# Nanobody changes at the surface of a DUF4258 protein

The target is a bacterial protein containing a DUF4258 domain.

Target sequence: MTRIIYTVHAKERMAVRGITDQMVHEALEVPDERGIGYGSRTLAYRRFAQGRIKVVYVEEKEQIVVITVMWED

Starting nanobody: QVQLVESGGGLVQAGGSLRLSCAASGYIDSITVLGWYRQAPGKERELVAGIIFLLKKLYYADSVKGRFTISRDNAKNTVYLQMNSLKPEDTAVYYCAAKRLFPGYKTYWGQGTQVTVSS

Predicted starting complex, target first:
Amino acid sequence: MTRIIYTVHAKERMAVRGITDQMVHEALEVPDERGIGYGSRTLAYRRFAQGRIKVVYVEEKEQIVVITVMWED
Amino acid sequence: QVQLVESGGGLVQAGGSLRLSCAASGYIDSITVLGWYRQAPGKERELVAGIIFLLKKLYYADSVKGRFTISRDNAKNTVYLQMNSLKPEDTAVYYCAAKRLFPGYKTYWGQGTQVTVSS
């Protein structure tokens, strides 16, 4: 029952950059690296055949909100 | 708290097979990944195989695809790793892992079981 919510900005970046919901979910669940971002943000990184993605998210009371995603090259 | 108990490790000749078991207990309702990591001497722990429940997906590291199979007993909170065509480079301590995504990312580890593959 983990809720993952995407901002409009995150969905737009995913569409433009060819990053799928499955890729983002994999990065959140089985990251190869995690970090602390600006503010209350958390960073999750995961390598795929196409490259390494970076997922920026925040944890809210009852959900995870994905703020943006990008290829990290 | 989540408790993980591994079994099934041992010494085996190259080309042989082993089956690892991991029984999970405790507060498992928030666990979204069950799987196996391994760590060889002098190396970092690496994800070998996993069941990602929310994606309904099985993950395998490239080095074990076609040789290892992860499975789960639906009636038990037990995950298995069938390891076939074992190679000396598979020698490592194998750790069962359970991962919670929310609230707060957390990985629970078993104590590990040694797998040694002799040539």

The site spans a helical stretch from Gln22 to Glu29, the adjoining Val30 and Pro31, strand residues Arg34 and Arg46, the N-terminus, and a turn with its flanking strands from Glu59 to Ile64. Numbering is sequential along each chain, not by an antibody scheme.

All structures and outcomes here are computed predictions, with no affinity measurements behind them. Each variant changes the nanobody and is compared with the reference, the best design so far.

## Lysine 57 to asparagine, phenylalanine 102 to arginine

Lys57 in CDR2 forms a salt bridge with target Glu26, while Phe102 in CDR3 lies against target Thr2, Glu59 and Glu62 to Ile64. How does replacing both fare?

Result: The predicted effect is strongly negative, and no reliable pose emerges. Losing the charge pair, the aromatic packing or both could be responsible.

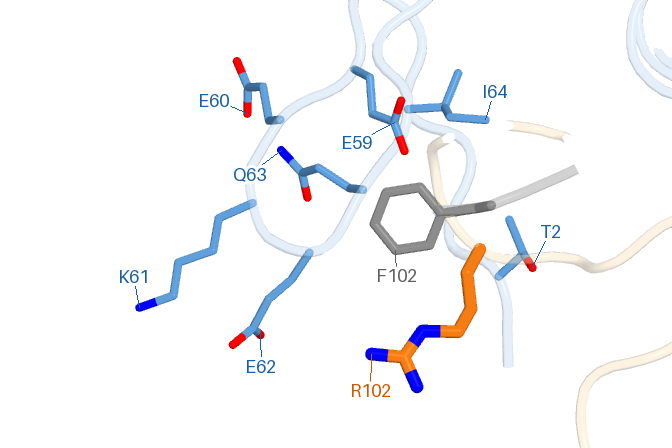
Phenylalanine 102 to arginine, overlaid on the reference pose near target Thr2 and Glu59 to Ile64, with the old side chain gray, the new one orange and target residues blue. In every panel, a dashed line is a polar contact in that particular model; the text goes by what most predictions agree on, which may be fewer bonds.

## Tyrosine 105 to proline

Tyr105 in CDR3 rests on target Pro31 and Arg34. What does proline do here?

Result: This change is predicted to diminish binding sharply, leaving the pose uncertain. Proline removes a broad aromatic face and constrains the backbone, either of which could unseat the loop.

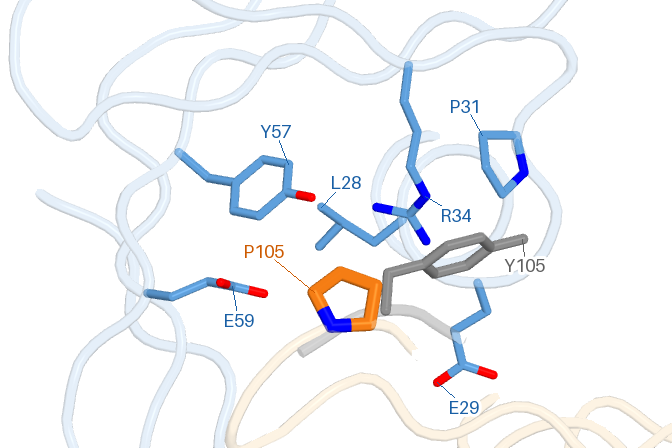
Tyrosine 105 to proline, with target Pro31 and Arg34.

## Phenylalanine 102 to valine, tyrosine 105 to histidine

Phe102 meets the target's turn around Glu62, and Tyr105 meets its Pro31 and Arg34. What happens with smaller side chains?

Result: The variant underperforms badly in silico and cannot be placed with confidence. Both replacements probably cover less surface, though their effects are not separable.

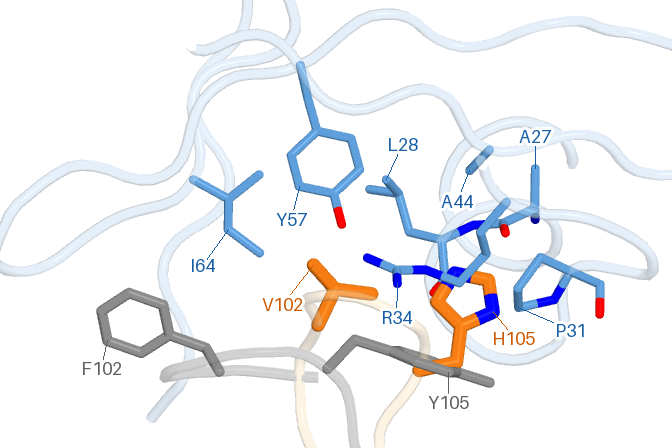
Phenylalanine 102 to valine and tyrosine 105 to histidine, overlaid on the reference pose near target Pro31, Arg34 and Ile64.

## Leucine 101 to tyrosine, glycine 104 to tyrosine

In CDR3, Leu101 nestles among target Thr2, Leu28, Glu29 and Ile64, and the Gly104 backbone hydrogen-bonds to target Glu59. What follows from adding rings?

Result: The pair is predicted to be highly deleterious, with no dependable pose. Tyrosine may crowd the leucine's niche or disfavor a backbone shape that glycine allows.

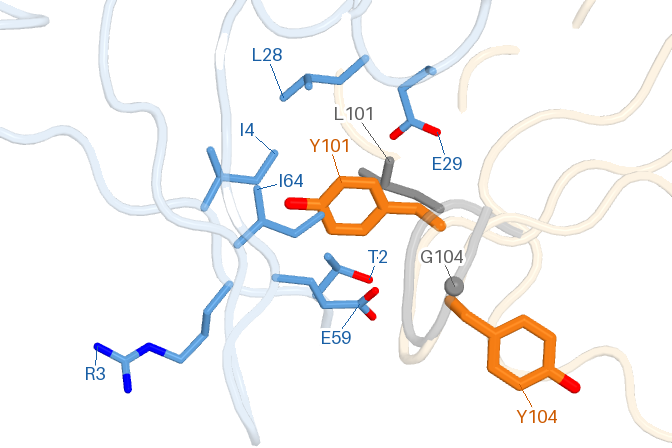
Leucine 101 and glycine 104 to tyrosine, overlaid on the reference pose near target Leu28, Glu59 and Ile64.

## Threonine 32 to alanine, tyrosine 59 to arginine

Thr32 in CDR1 hydrogen-bonds to target Glu29, and Tyr59 in CDR2 grazes target Arg46. How do these changes compare?

Result: They are predicted to destabilize the complex severely, and its arrangement is unresolved. Alanine cannot make the side-chain hydrogen bond, and the new arginine may repel target Arg46.

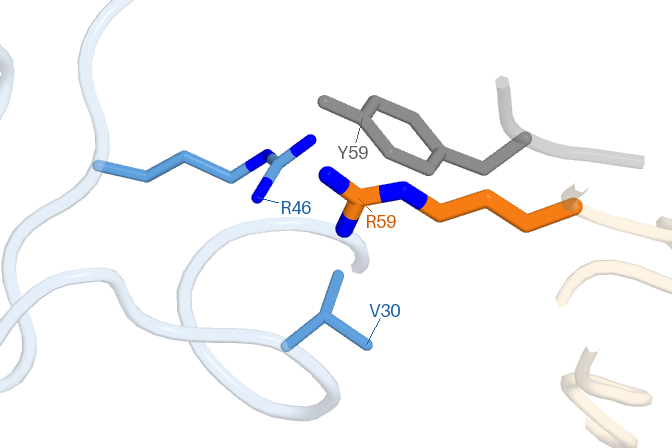
Tyrosine 59 to arginine, with target Val30 and Arg46.

## Lysine 57 to threonine, leucine 101 to histidine

Lys57 pairs with target Glu26, and Leu101 sits against target Leu28 and Ile64. What is the effect of these polar replacements?

Result: The predicted effect is very negative, with no convincing pose. Threonine gives up the salt bridge, and histidine may suit hydrophobic neighbors poorly.

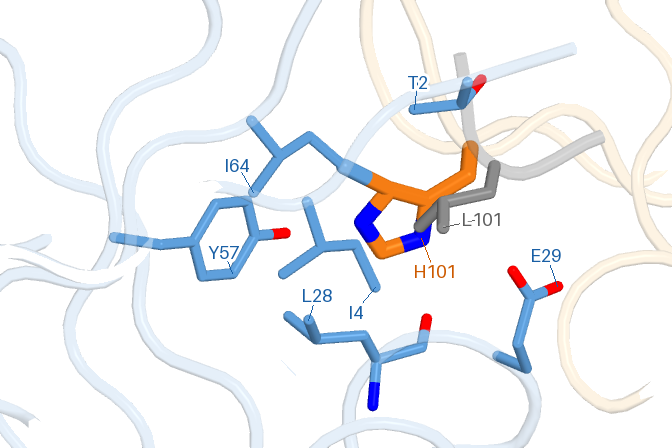
Leucine 101 to histidine, with target Thr2, Leu28 and Ile64.

## Threonine 32 to asparagine, leucine 55 to methionine

Thr32 bonds to target Glu29, while Leu55 in CDR2 lies along target Gln22 and His25. How do chemically similar residues perform?

Result: The variant underperforms in silico. Met55 keeps the leucine's partners, but Asn32 bonds to target Thr2 instead, and nanobody Lys99 loses its packing on target Val30. The redirected bond is a plausible but unisolated cause.

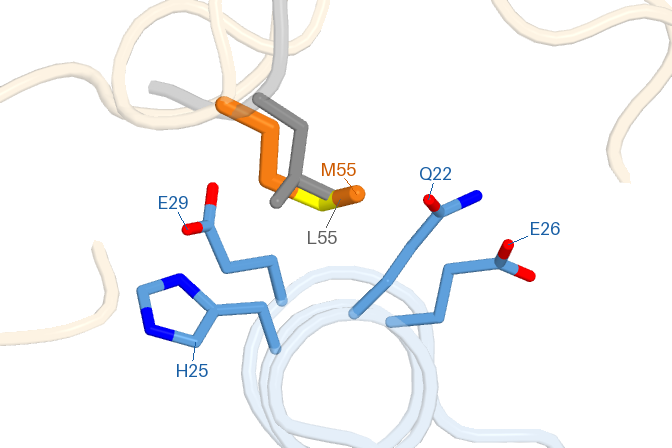
Leucine 55 to methionine, with target Gln22 and His25.

## Leucine 58 to isoleucine

Leu58 in CDR2 makes no lasting contact with the target. Does its branching matter?

Result: The change is predicted to be neutral. Isoleucine also stays clear of the target, which probably explains why. The starting design remains the reference.

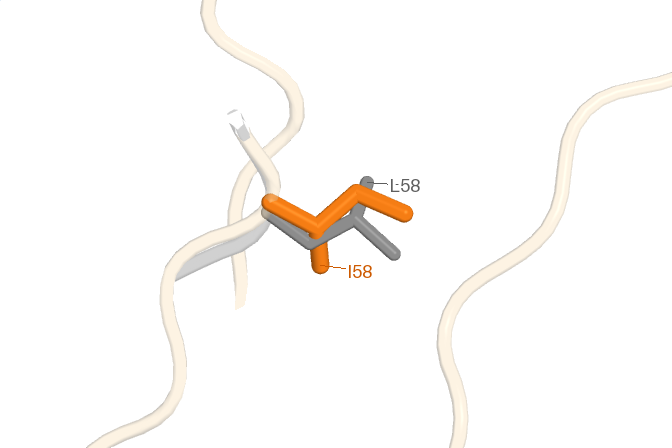
Leucine 58 to isoleucine, with no target residue close enough to draw.

## Aspartate 29 to serine, lysine 99 to isoleucine

Asp29 in CDR1 has no steady target partner, and Lys99 in CDR3 leans on target Val30. What does removing both charges do?

Result: The pair is predicted to boost binding and becomes the reference. Ser29 stays out of contact, and Ile99 only brushes target Glu29 and Val30. Nanobody Tyr105 gains packing on target Glu29, while Leu101 loses target Thr2. A resettled CDR3 or less negative charge near an acidic site may help, but neither change is tested alone.

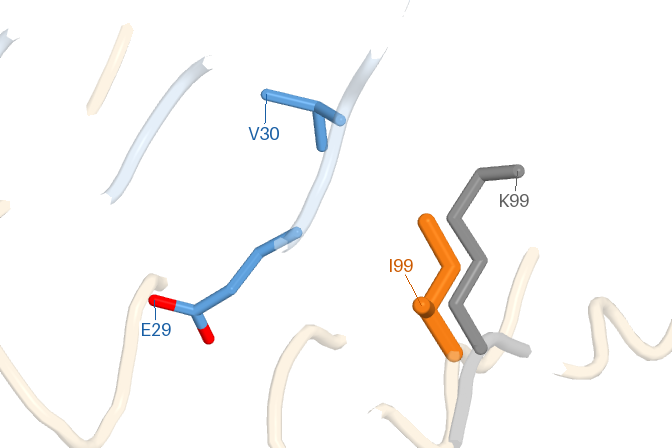
Lysine 99 to isoleucine, with target Glu29 and Val30.

## Threonine 32 to arginine, tyrosine 105 to threonine

Thr32 bonds to target Glu29. Tyr105 now bonds to that residue's backbone and packs against it, Pro31 and Arg34. How does changing both turn out?

Result: Predicted binding is greatly diminished, and no trustworthy pose is found. Arginine may be too long despite its complementary charge, and threonine lacks the ring's reach.

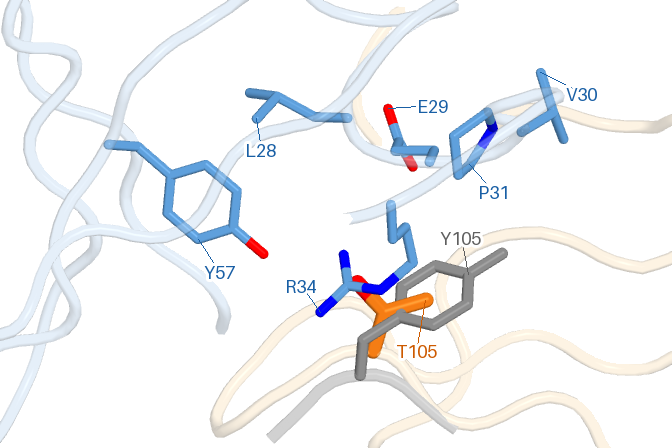
Tyrosine 105 to threonine, overlaid on the reference pose near target Glu29, Pro31 and Arg34.

## Phenylalanine 102 to tyrosine, proline 103 to leucine

Phe102 spans target Thr2, Glu59 and Glu62 to Ile64, while neighboring Pro103 skims target Glu59. What do these CDR3 changes bring?

Result: They are predicted to be strongly deleterious. Tyr102 bonds to the backbone of target Arg3 and packs on Arg3, Gln63 and Ile64, leaving Thr2, Glu59 and Glu62. Leu103 just reaches target Lys61. The added hydroxyl or the loss of proline's rigidity may displace the ring.

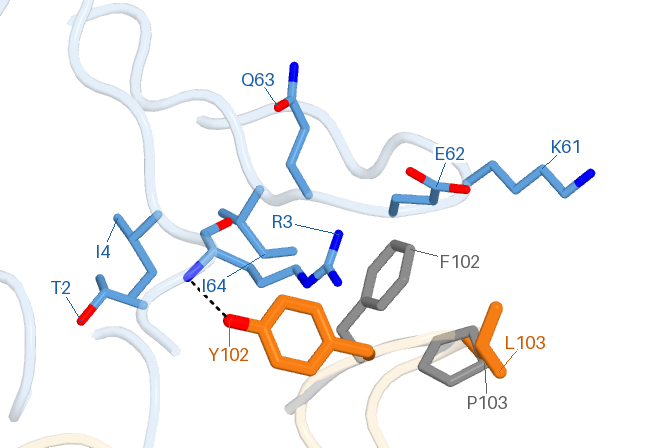
Phenylalanine 102 to tyrosine and proline 103 to leucine, with target Arg3, Lys61, Gln63 and Ile64.

## Isoleucine 52 to leucine, leucine 58 to isoleucine

In CDR2, Ile52 now only grazes target Glu26 and Glu29, and Leu58 has no steady contact. What does swapping these isomers do?

Result: This variant outperforms the reference in silico and replaces it. Both positions behave as before, while nanobody Leu54 loses target Thr2 and Leu101 loses target Ile4. The contacts do not explain the gain. Ile58 alone was neutral in the starting design, which hints at Leu52 or the combination.

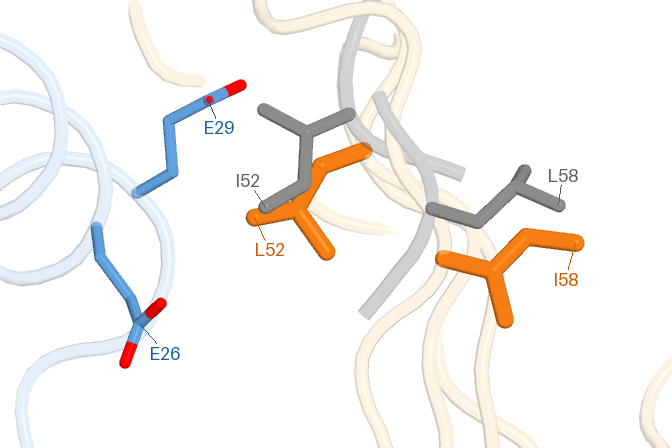
Isoleucine 52 to leucine and leucine 58 to isoleucine, with target Glu26 and Glu29.

## Valine 33 to isoleucine, tyrosine 59 to tryptophan

Val33 in CDR1 sits on target Glu29 and Val30, and Tyr59 lightly touches target Glu26 and Arg46. How does extra bulk fare?

Result: It is predicted to destabilize the complex greatly. Trp59 remains peripheral, and Ile33 keeps only target Glu29. Nanobody Thr32 loses its bond to target Glu29, and Leu55 leaves target Gln22. Either larger residue may push the nanobody out of position.

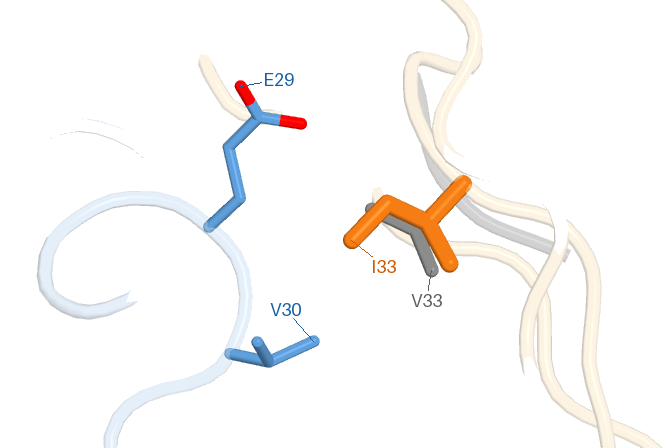
Valine 33 to isoleucine, with target Glu29 and Val30.

## Tyrosine 59 to leucine

Tyr59 makes only glancing contact with target Glu26 and Arg46. What does leucine do in its place?

Result: The change is predicted to be beneficial and is carried forward. Leu59 packs against target Glu26, suggesting that a compact nonpolar side chain fits better beside the glutamate's carbon atoms.

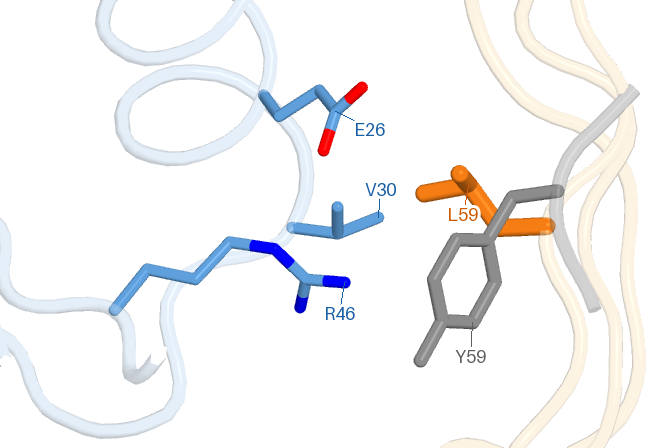
Tyrosine 59 to leucine, with target Glu26, Val30 and Arg46.

## Leucine 101 to tyrosine, proline 103 to phenylalanine

Leu101 contacts target Thr2, Leu28 and Ile64, and Pro103 skims target Glu59. What is the effect of aromatic residues here?

Result: The variant heavily underperforms in silico, with no reliable pose. Crowding at position 101 would fit the earlier tyrosine variant, but losing proline may also reshape the loop.

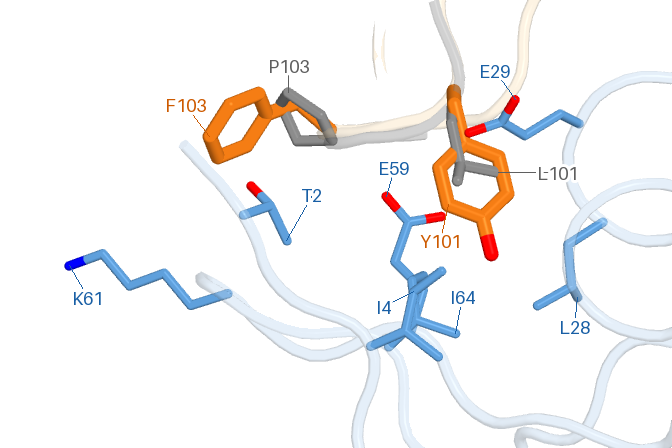
Leucine 101 to tyrosine and proline 103 to phenylalanine, with target Leu28, Glu59 and Ile64.

## Tyrosine 105 to phenylalanine

Tyr105 bonds to the backbone of target Glu29 and packs on Glu29, Pro31 and Arg34. What does removing its hydroxyl do?

Result: The predicted effect is about neutral, so the reference keeps tyrosine. Phe105 loses target Glu29 but retains Pro31 and Arg34, suggesting that the ring matters more than the hydrogen bond.

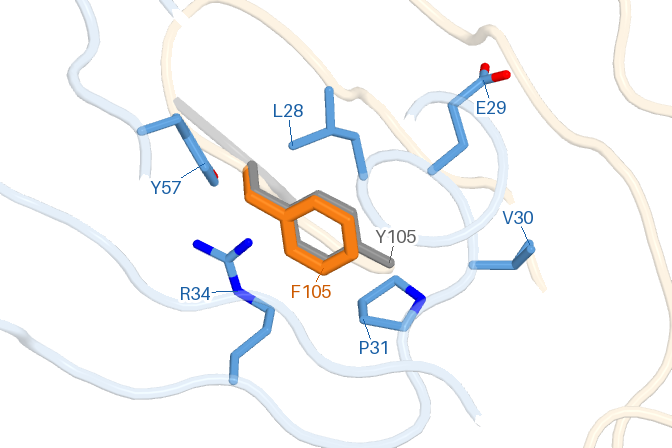
Tyrosine 105 to phenylalanine, with target Glu29, Pro31 and Arg34.

## The best design and what the predictions favor

The best design carries Ser29, Leu52, Ile58, Leu59 and Ile99. It far outperforms the start in silico, with a confidently modelled interface.

Final nanobody: QVQLVESGGGLVQAGGSLRLSCAASGYISSITVLGWYRQAPGKERELVAGILFLLKKILYADSVKGRFTISRDNAKNTVYLQMNSLKPEDTAVYYCAAIRLFPGYKTYWGQGTQVTVSS

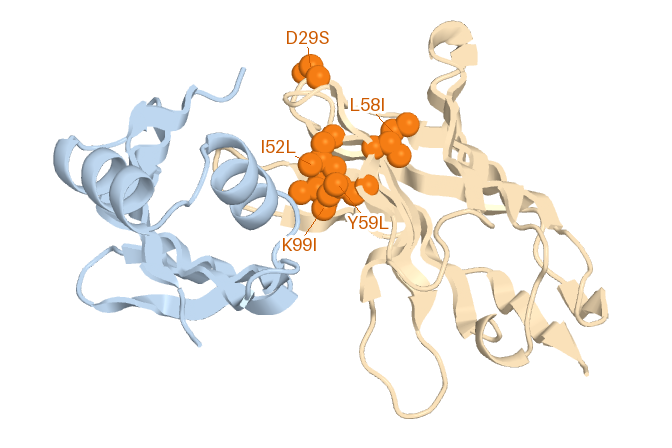
The whole final complex, with the target pale blue, the nanobody pale orange and side chains that differ from the start as orange spheres.

The predictions favor a CDR3 with leucine at 101 against target Leu28 and Ile64, phenylalanine at 102 against the target's turn, and proline and glycine at 103 and 104, the latter bonding to target Glu59. Position 105 suits tyrosine or phenylalanine over target Pro31 and Arg34.

Along the target's helix, they favor a small hydrogen-bonding threonine at nanobody position 32 for Glu29, and a positive lysine at 57 with a compact leucine at 59 for Glu26. Nanobody Val33 and framework Leu47 cover target Val30, while Leu54 and Leu55 cover target His25.

The models argue against proline at 105. Less certainly, because these changes come in pairs, they discourage extra bulk at 33, 59 and 101, replacing Thr32 or Lys57, and altering residues 101 to 104.